# Side-chain swaps in a minibinder for a DUF952 protein

The target is a DUF952 domain-containing protein from Cyanophyceae.

Target sequence: MALIFHIAERSQWQAAEADGVYQHPSLQTEGFIHCSTAEQVVWVANSFFRGQQGLVLLGIDSEQLGETLRYDEVEGVGAFPHVYGPIACDAVVQVLQFEPDADGTFALPSEVLSFEF

Starting binder sequence: MSFVEIIRIIFRLIRLYRAARSRRARRRYRREIERYLALLKREHPDQMGSEQARWARFYAEAAFKR

Predicted complex (target, then binder):
């Protein structure tokens, strides 16, 4: 099982659970949902979510996403998993609390570290 | 223009910039991206810290390095 990760607002995840499918506004603006490899999560969190409360980290089984999953190259940074459609909640296999430390920065949850290796 | 519309246009322009085959076309698309980033800041300053605005700036900067 190869996991990719998505940082979500807790309220949006809760609404998705009721619907059976997770959608994100980026589908309308960018055409895809921004995801991360385990190695990219902390960098993304600290670059785009610093200090933000009320988040969860979704662990997604990438093998369930099929053709919607693409790894798009971002110059100078690397390839990021982009999901070009809604994510079925059944594909989400982890939902982890994801809150910043007192200085506003994030650390990788231990559950992610122990799973991958 | 709405926040969503501006973000959508910026990402479309980034794709055009990356696909451009000449320096002239790339300079034009870069100028347009910069114009829409400025428009976003002018019309939606309270949303410049949002995830979507941060991604737009990041992807634009990454594209310009190419």
């Amino acid at each position: 099982m190869a996991l990719i990760f998505h940082i979500a607002e807790r309220s949006q995840w809760q609404a998705a659970e009721a619907d059976g499918v997770y959608q994100h506004p980026s589908l309308q603006t960018e055409g895809f949902i921004h995801c991360s490899t385990a190695e990219q999560v902390v960098w993304v969190a600290n670059s785009f979510f610093r200090g933000q409360q009320g988040l969860v980290l979704l662990g997604i089984d990438s093998e369930q996403l099929g053709e919607t999953l693409r790894y798009d190259e971002v110059e100078g940074v690397g390839a990021f998993p982009h999901v070009y459609g809604p994510i079925a909640c059944d594909a989400v296999v982890q939902v982890l609390q994801f809150e910043p430390d007192a200085d506003g920065t994030f650390a990788l949850p231990s559950e992610v570290l122990s799973f991958e290796f | 223009m709405s926040f969503v519309e501006i973000i959508r246009i910026i990402f479309r322009l980034i794709r055009l910039y990356r696909a451009a085959r000449s320096r002239r076309a790339r300079r034009r698309y870069r100028r347009e991206i910069e114009r829409y980033l400025a428009l976003l800041k002018r019309e939606h300053p309270d949303q410049m810290g949002s995830e979507q605005a941060r991604w737009a700036r990041f992807y634009a900067e990454a594209a310009f390095k190419r």

All structures and binding effects here are computed predictions, not laboratory measurements.

## Helix 1 and its partners on helix 3

Binder Val4, on helix 1, rests against target Thr29. What does swapping Val4 to His do?

The modelled interface improves, and this variant becomes the incumbent, the design against which the next is compared. His4 still touches Thr29. Its ring may cover that partly polar surface better, though the contacts alone do not explain the gain.

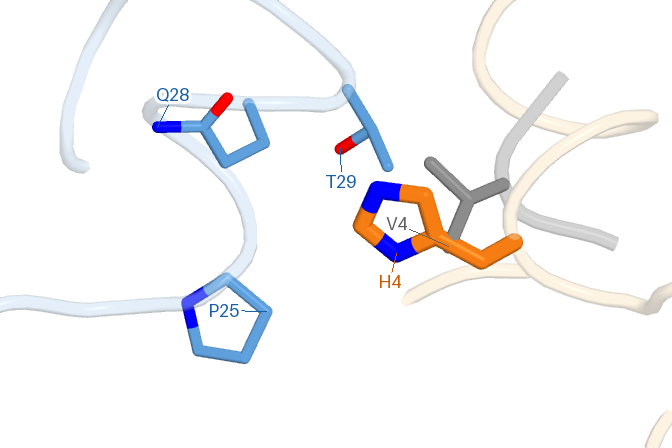
Binder Val4 to His near target Pro25, Gln28 and Thr29, with the old side chain gray, the new one orange and target residues blue. Each close-up shows one of several predicted models, with close polar atoms joined by dashes; a bond that most other predictions lack is treated as absent in the text.

Binder Phe11 lies against target Glu30, and Arg54, on helix 3, against target Phe48. What follows from Phe11 to Arg with Arg54 to His?

The pair is computed to be unfavorable, and the incumbent stays. The variant cannot be placed reliably on the target. Arginine might seem a natural partner for glutamate, but position 11 may need nonpolar contact instead; His54 could equally be responsible.

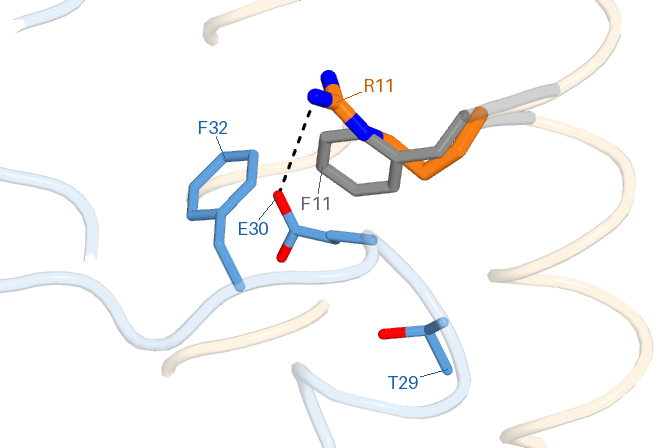
Binder Phe11 to Arg, with target Thr29, Glu30 and Phe32.

How does Phe11 to Ile, at the same Glu30 contact, fare alongside Gln52 to Glu, where the binder only grazes target Pro25 and Thr29?

The modelled interface improves greatly, and both swaps are carried forward. Ile11 keeps the Glu30 contact, while Glu52 brushes target His24 and Pro25. Elsewhere, binder His4 reaches Pro25, Arg18 forms a salt bridge with target Glu75, and Tyr59 hydrogen-bonds to Glu30. Binder Trp55 leaves target Val44, and Tyr59 leaves target His34 and Val74. The smaller isoleucine may let the binder settle differently, but neither swap is tested alone.

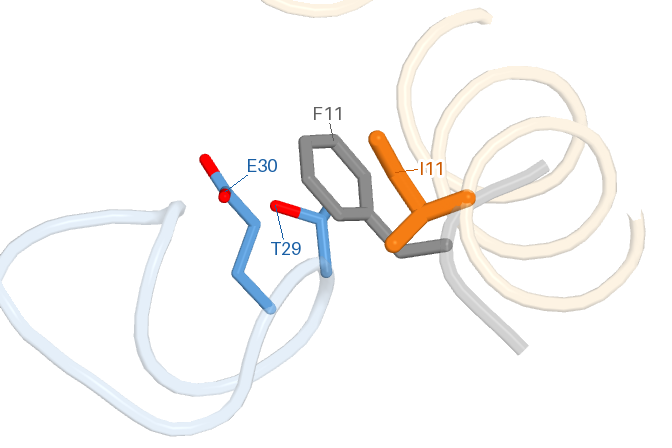
Binder Phe11 to Ile, with target Thr29 and Glu30.

## The face of helix 3

Binder Glu51 hydrogen-bonds to target His24 and touches Phe49, while binder Tyr59 both leans on and hydrogen-bonds to target Glu30. What happens with Glu51 to Phe and Tyr59 to Asn?

The modelled interface deteriorates sharply, and no dependable binding arrangement emerges. Phenylalanine cannot make glutamate's hydrogen bond, and asparagine is probably too short to replace tyrosine. Either loss could account for the result.

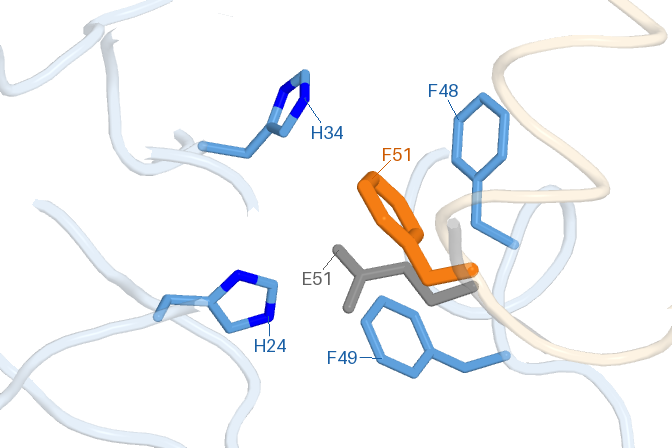
Binder Glu51 to Phe, overlaid on the earlier pose, with target His24, His34, Phe48 and Phe49.

What if Glu51 to Phe, at the His24 and Phe49 contact, comes with Phe58 to Leu, where the binder's ring nestles among target Trp43, Phe48, Val74 and Val77?

This combination is computed to be strongly unfavorable. Its position on the target is uncertain. Leucine is hydrophobic but may fill that patch less fully than a ring, and the bond to His24 is again forfeited.

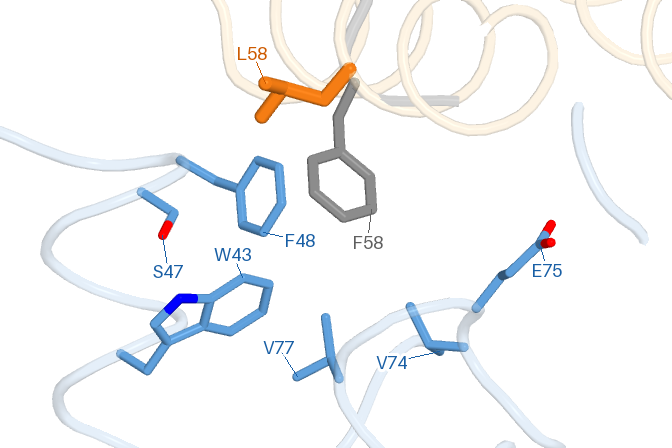
Binder Phe58 to Leu, overlaid on the earlier pose, with target Trp43, Ser47, Phe48, Val74, Glu75 and Val77.

Binder Glu52 skims target His24 and Pro25, Trp55 sits against target His34 and Phe48, and Tyr59 bonds to target Glu30. How does the binder respond to Glu52 to Asp, Trp55 to Met and Tyr59 to Trp?

A large deterioration of the modelled interface follows, with no trustworthy pose. Methionine lacks the broad, flat surface of tryptophan, and a tryptophan at 59 lacks tyrosine's hydroxyl. Both are plausible causes, but their effects cannot be separated from each other or from Asp52.

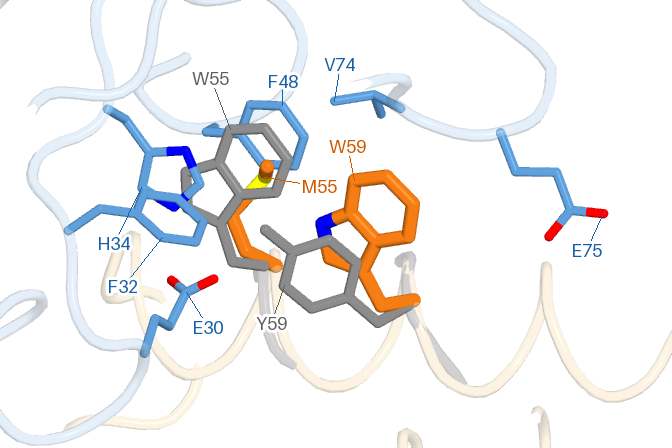
Binder Tyr59 to Trp and Trp55 to Met, overlaid on the earlier pose, with target Glu30, Phe32, His34, Phe48, Val74 and Glu75.

Binder Ala19, on helix 1, has no lasting target contact, whereas Arg54 lies on target Phe48. What comes of Ala19 to Arg with Arg54 to Asn?

The swaps are computed to be favorable, and both join the incumbent. Asn54 keeps touching Phe48 and adds a hydrogen bond to its backbone, while Arg19 finds no steady partner. The short amide is the likelier contributor, although this variant does not isolate it.

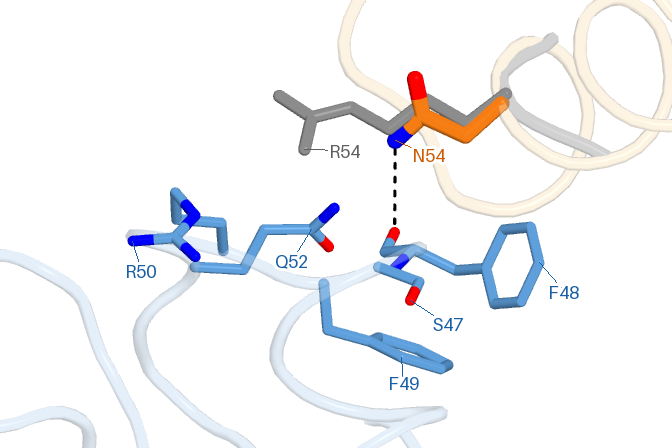
Binder Arg54 to Asn, with target Ser47, Phe48, Phe49, Arg50 and Gln52.

## The loop before helix 3, and helix 2

The backbone of binder Gly49, in a loop, hydrogen-bonds to target Gln52. Nearby, binder Glu51 meets target His24 and Phe49, and binder Glu52 grazes target His24 and Pro25. What is the effect of Gly49 to Lys, Glu51 to Ala and Glu52 to Arg?

The modelled interface deteriorates severely, leaving the docking unresolved. Alanine removes the bond to His24, and the loop may need glycine's flexibility. The segment also turns from negative to positive, so several explanations compete.

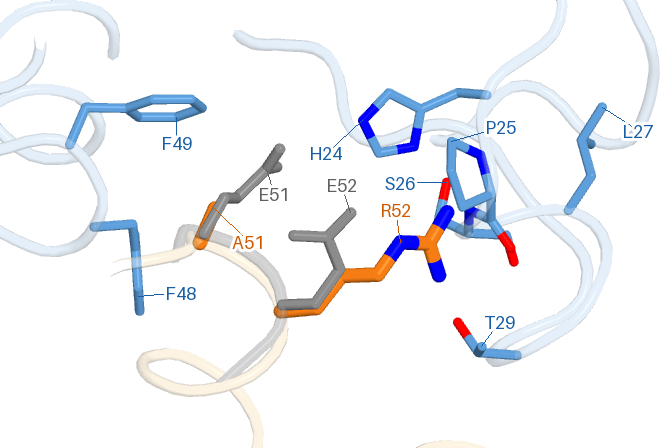
Binder Glu51 to Ala and Glu52 to Arg, overlaid on the earlier pose, with target His24, Pro25, Ser26, Leu27, Thr29, Phe48 and Phe49.

Binder Leu40, on helix 2, makes no consistent contact with the target. What does Leu40 to Ala do?

The modelled interface is essentially unchanged, so the incumbent keeps leucine. Ala40 also stays clear of the target, which probably explains the indifference.

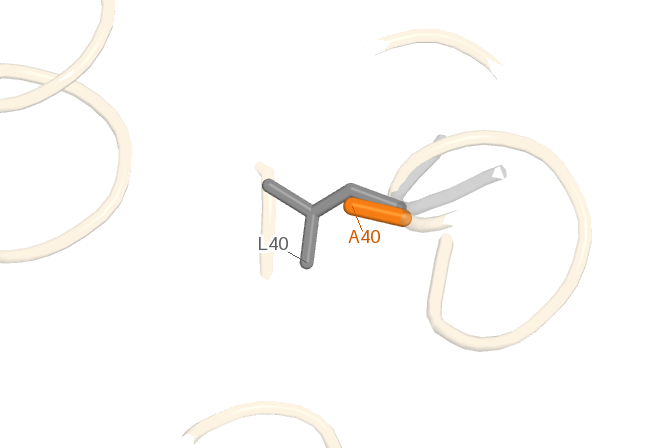
Binder Leu40 to Ala, with no target residue close enough to draw.

## Contacts around target Thr29, Glu30 and Phe48

Binder Arg8 touches target Thr29, Ile11 touches target Glu30, and Phe58 occupies the patch formed by target Trp43, Phe48, Val74 and Val77. How do Arg8 to Lys, Ile11 to Tyr and Phe58 to Met fare together?

They are computed to be highly unfavorable, and the binder has no well-defined placement. Tyrosine restores the bulk that Phe11 had, while methionine removes the ring at 58. Either might disturb the fit, and Lys8 cannot be cleared.

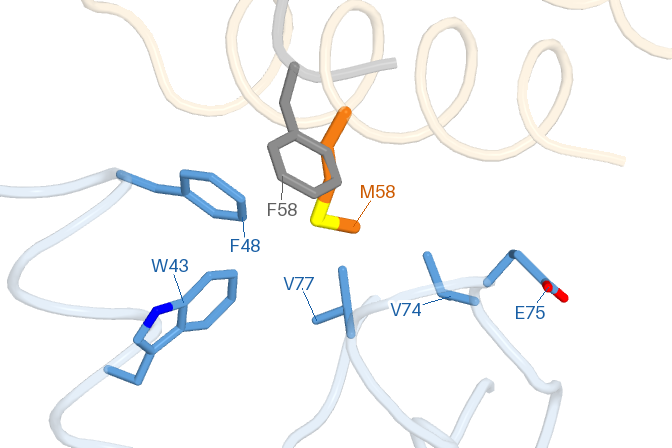
Binder Phe58 to Met, with target Trp43, Phe48, Val74, Glu75 and Val77.

What about Ile11 to Leu, at target Glu30, with Ser50 to Thr, where the binder's loop lightly touches target Phe48 and Gln52?

Conservative as these swaps look, the modelled interface deteriorates greatly. Leu11 contacts both Thr29 and Glu30, Thr50 grazes only target Gln52, and binder Arg15 loses its hydrogen bond to the Glu30 backbone. Leucine's different branching may shift helix 1, or threonine's extra methyl group may disturb the loop.

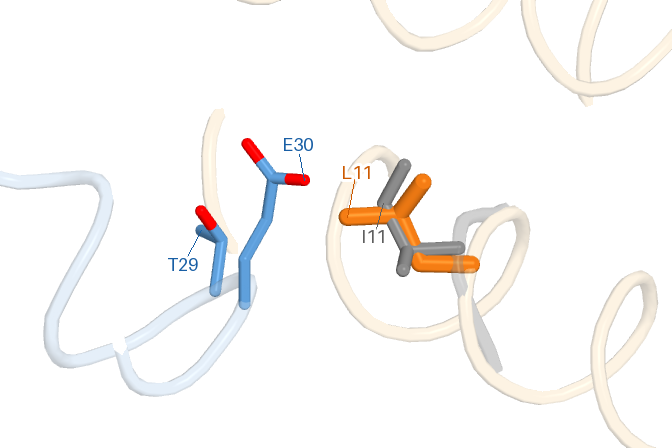
Binder Ile11 to Leu, with target Thr29 and Glu30.

Binder Ile7 rests on target Thr29, Ile11 on Glu30, and binder Glu51 engages target His24 and Phe49. What results from Ile7 to Tyr, Ile11 to Tyr and Glu51 to Gln?

This variant is computed to be very unfavorable and yields no credible complex. The tyrosines may crowd helix 1 against the target. Glutamine can still hydrogen-bond but lacks glutamate's charge, which could also matter.

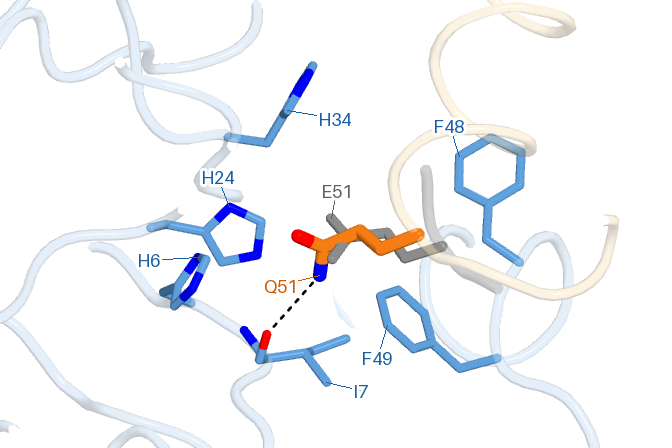
Binder Glu51 to Gln, with target His6, Ile7, His24, His34, Phe48 and Phe49.

Binder Asn54 touches target Phe48 and bonds to its backbone, and the terminal Arg66 forms a salt bridge with target Glu75. What do Asn54 to Ser and Arg66 to Tyr bring?

The modelled interface deteriorates steeply, and how the binder would sit is unclear. Serine may fall short of the Phe48 backbone, and uncharged tyrosine cannot keep a salt bridge.

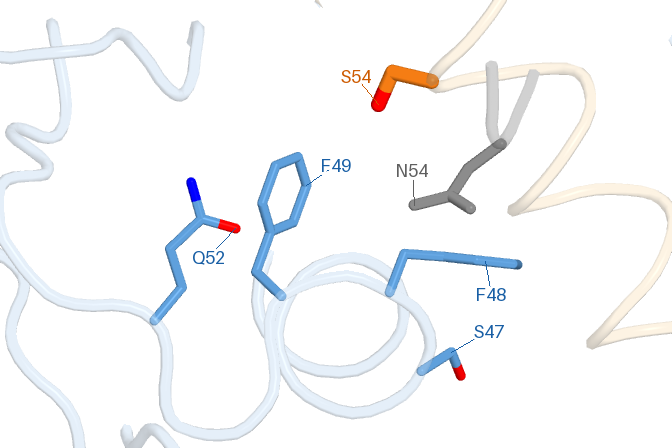
Binder Asn54 to Ser, with target Ser47, Phe48, Phe49 and Gln52.

Binder Glu51 bonds to target His24, Glu52 brushes His24 and Pro25, and binder Trp55 covers target His34 and Phe48. What happens with Glu51 to Asp, Glu52 to Gln and Trp55 to Tyr?

The result is computed to be strongly unfavorable, with no reliable pose. Aspartate keeps the charge but shortens the reach, and tyrosine offers a smaller ring, so size may matter as much as chemical class. Position 52 also reverts to its starting residue, which further clouds the cause.

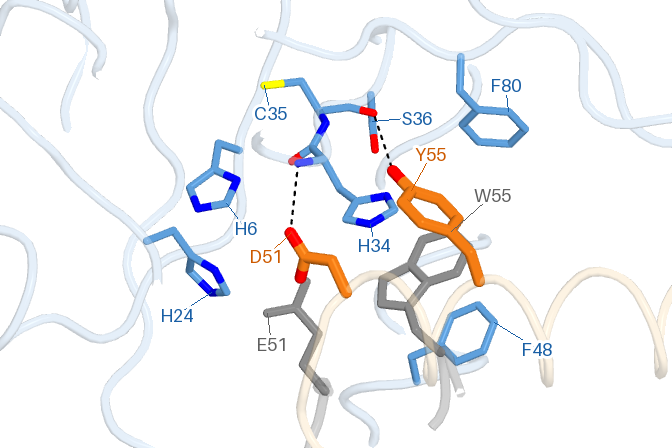
Binder Trp55 to Tyr and Glu51 to Asp, with target His6, His24, His34, Cys35, Ser36, Phe48 and Phe80.

What does Asn54 to Trp do by itself, at the binder's contact with the ring and backbone of target Phe48?

The modelled interface deteriorates drastically, and the binder cannot be positioned with any certainty. Here the effect belongs to one swap. Tryptophan probably sacrifices the backbone hydrogen bond, and since the flexible Arg54 was accommodated, rigid bulk is a likely further problem.

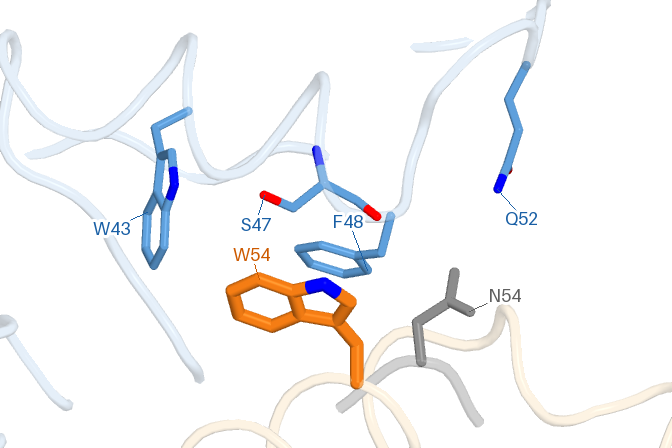
Binder Asn54 to Trp, with target Trp43, Ser47, Phe48 and Gln52.

## Positions outside the contact surface

Binder Leu16 and Tyr17, on helix 1, and Arg57, on helix 3, have no persistent target contacts. What follows from Leu16 to Arg, Tyr17 to Arg and Arg57 to Lys?

The modelled interface improves, and all three swaps are kept. None of the new side chains steadily touches the target. Binder Arg15 now also rests against target Glu30, while Arg18 loses its salt bridge to target Glu75. Added positive charge may suit this acidic target, but the contacts do not settle the cause.

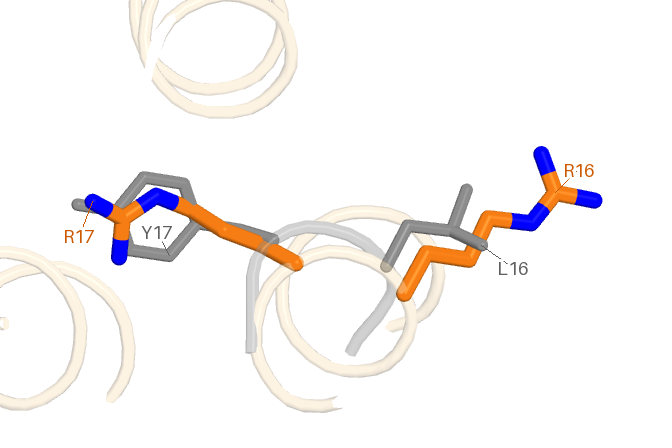
Binder Leu16 to Arg and Tyr17 to Arg, with no target residue close enough to draw.

## What this target wants from a binder

This last incumbent is the best design overall, with a confidently predicted interface that is computed to be far more favorable than the starting one.

Final binder sequence: MSFHEIIRIIIRLIRRRRRARSRRARRRYRREIERYLALLKREHPDQMGSEEANWAKFYAEAAFKR

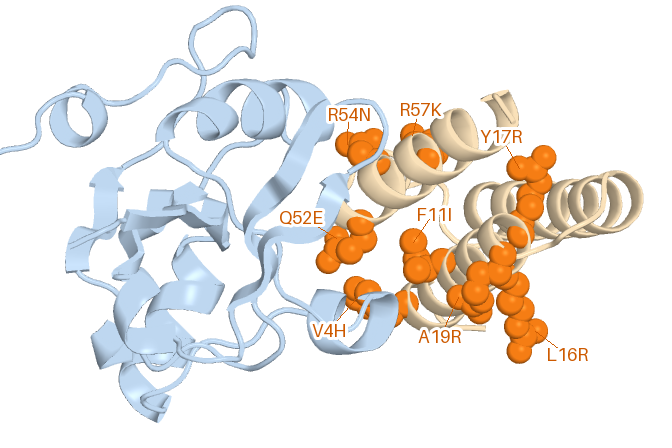
The final complex, with the target pale blue, the binder pale orange and side chains that differ from the start as orange spheres.

On helix 1, the predictions favor binder His4, Ile7 and Arg8 around target Thr29, with a compact, branched Ile11 and a hydrogen-bonding Arg15 at target Glu30. On helix 3, they favor large aromatics: Trp55 against target His34 and Phe48, Phe58 in the hydrophobic patch of Trp43, Phe48, Val74 and Val77, and Tyr59 offering its hydroxyl to Glu30.

Polar contacts complete the modelled interface. Binder Gly49 bonds through its backbone to target Gln52, the long acidic Glu51 reaches target His24, the small amide of Asn54 meets the target's Phe48 backbone, and the positive Arg66 pairs with target Glu75.

The clearest thing to avoid is tryptophan at binder position 54. The predictions also discourage replacing Glu51, Trp55, Phe58 or Tyr59, or moving away from isoleucine at 11, although those warnings rest on combined swaps. They leave more freedom at positions that do not touch the target.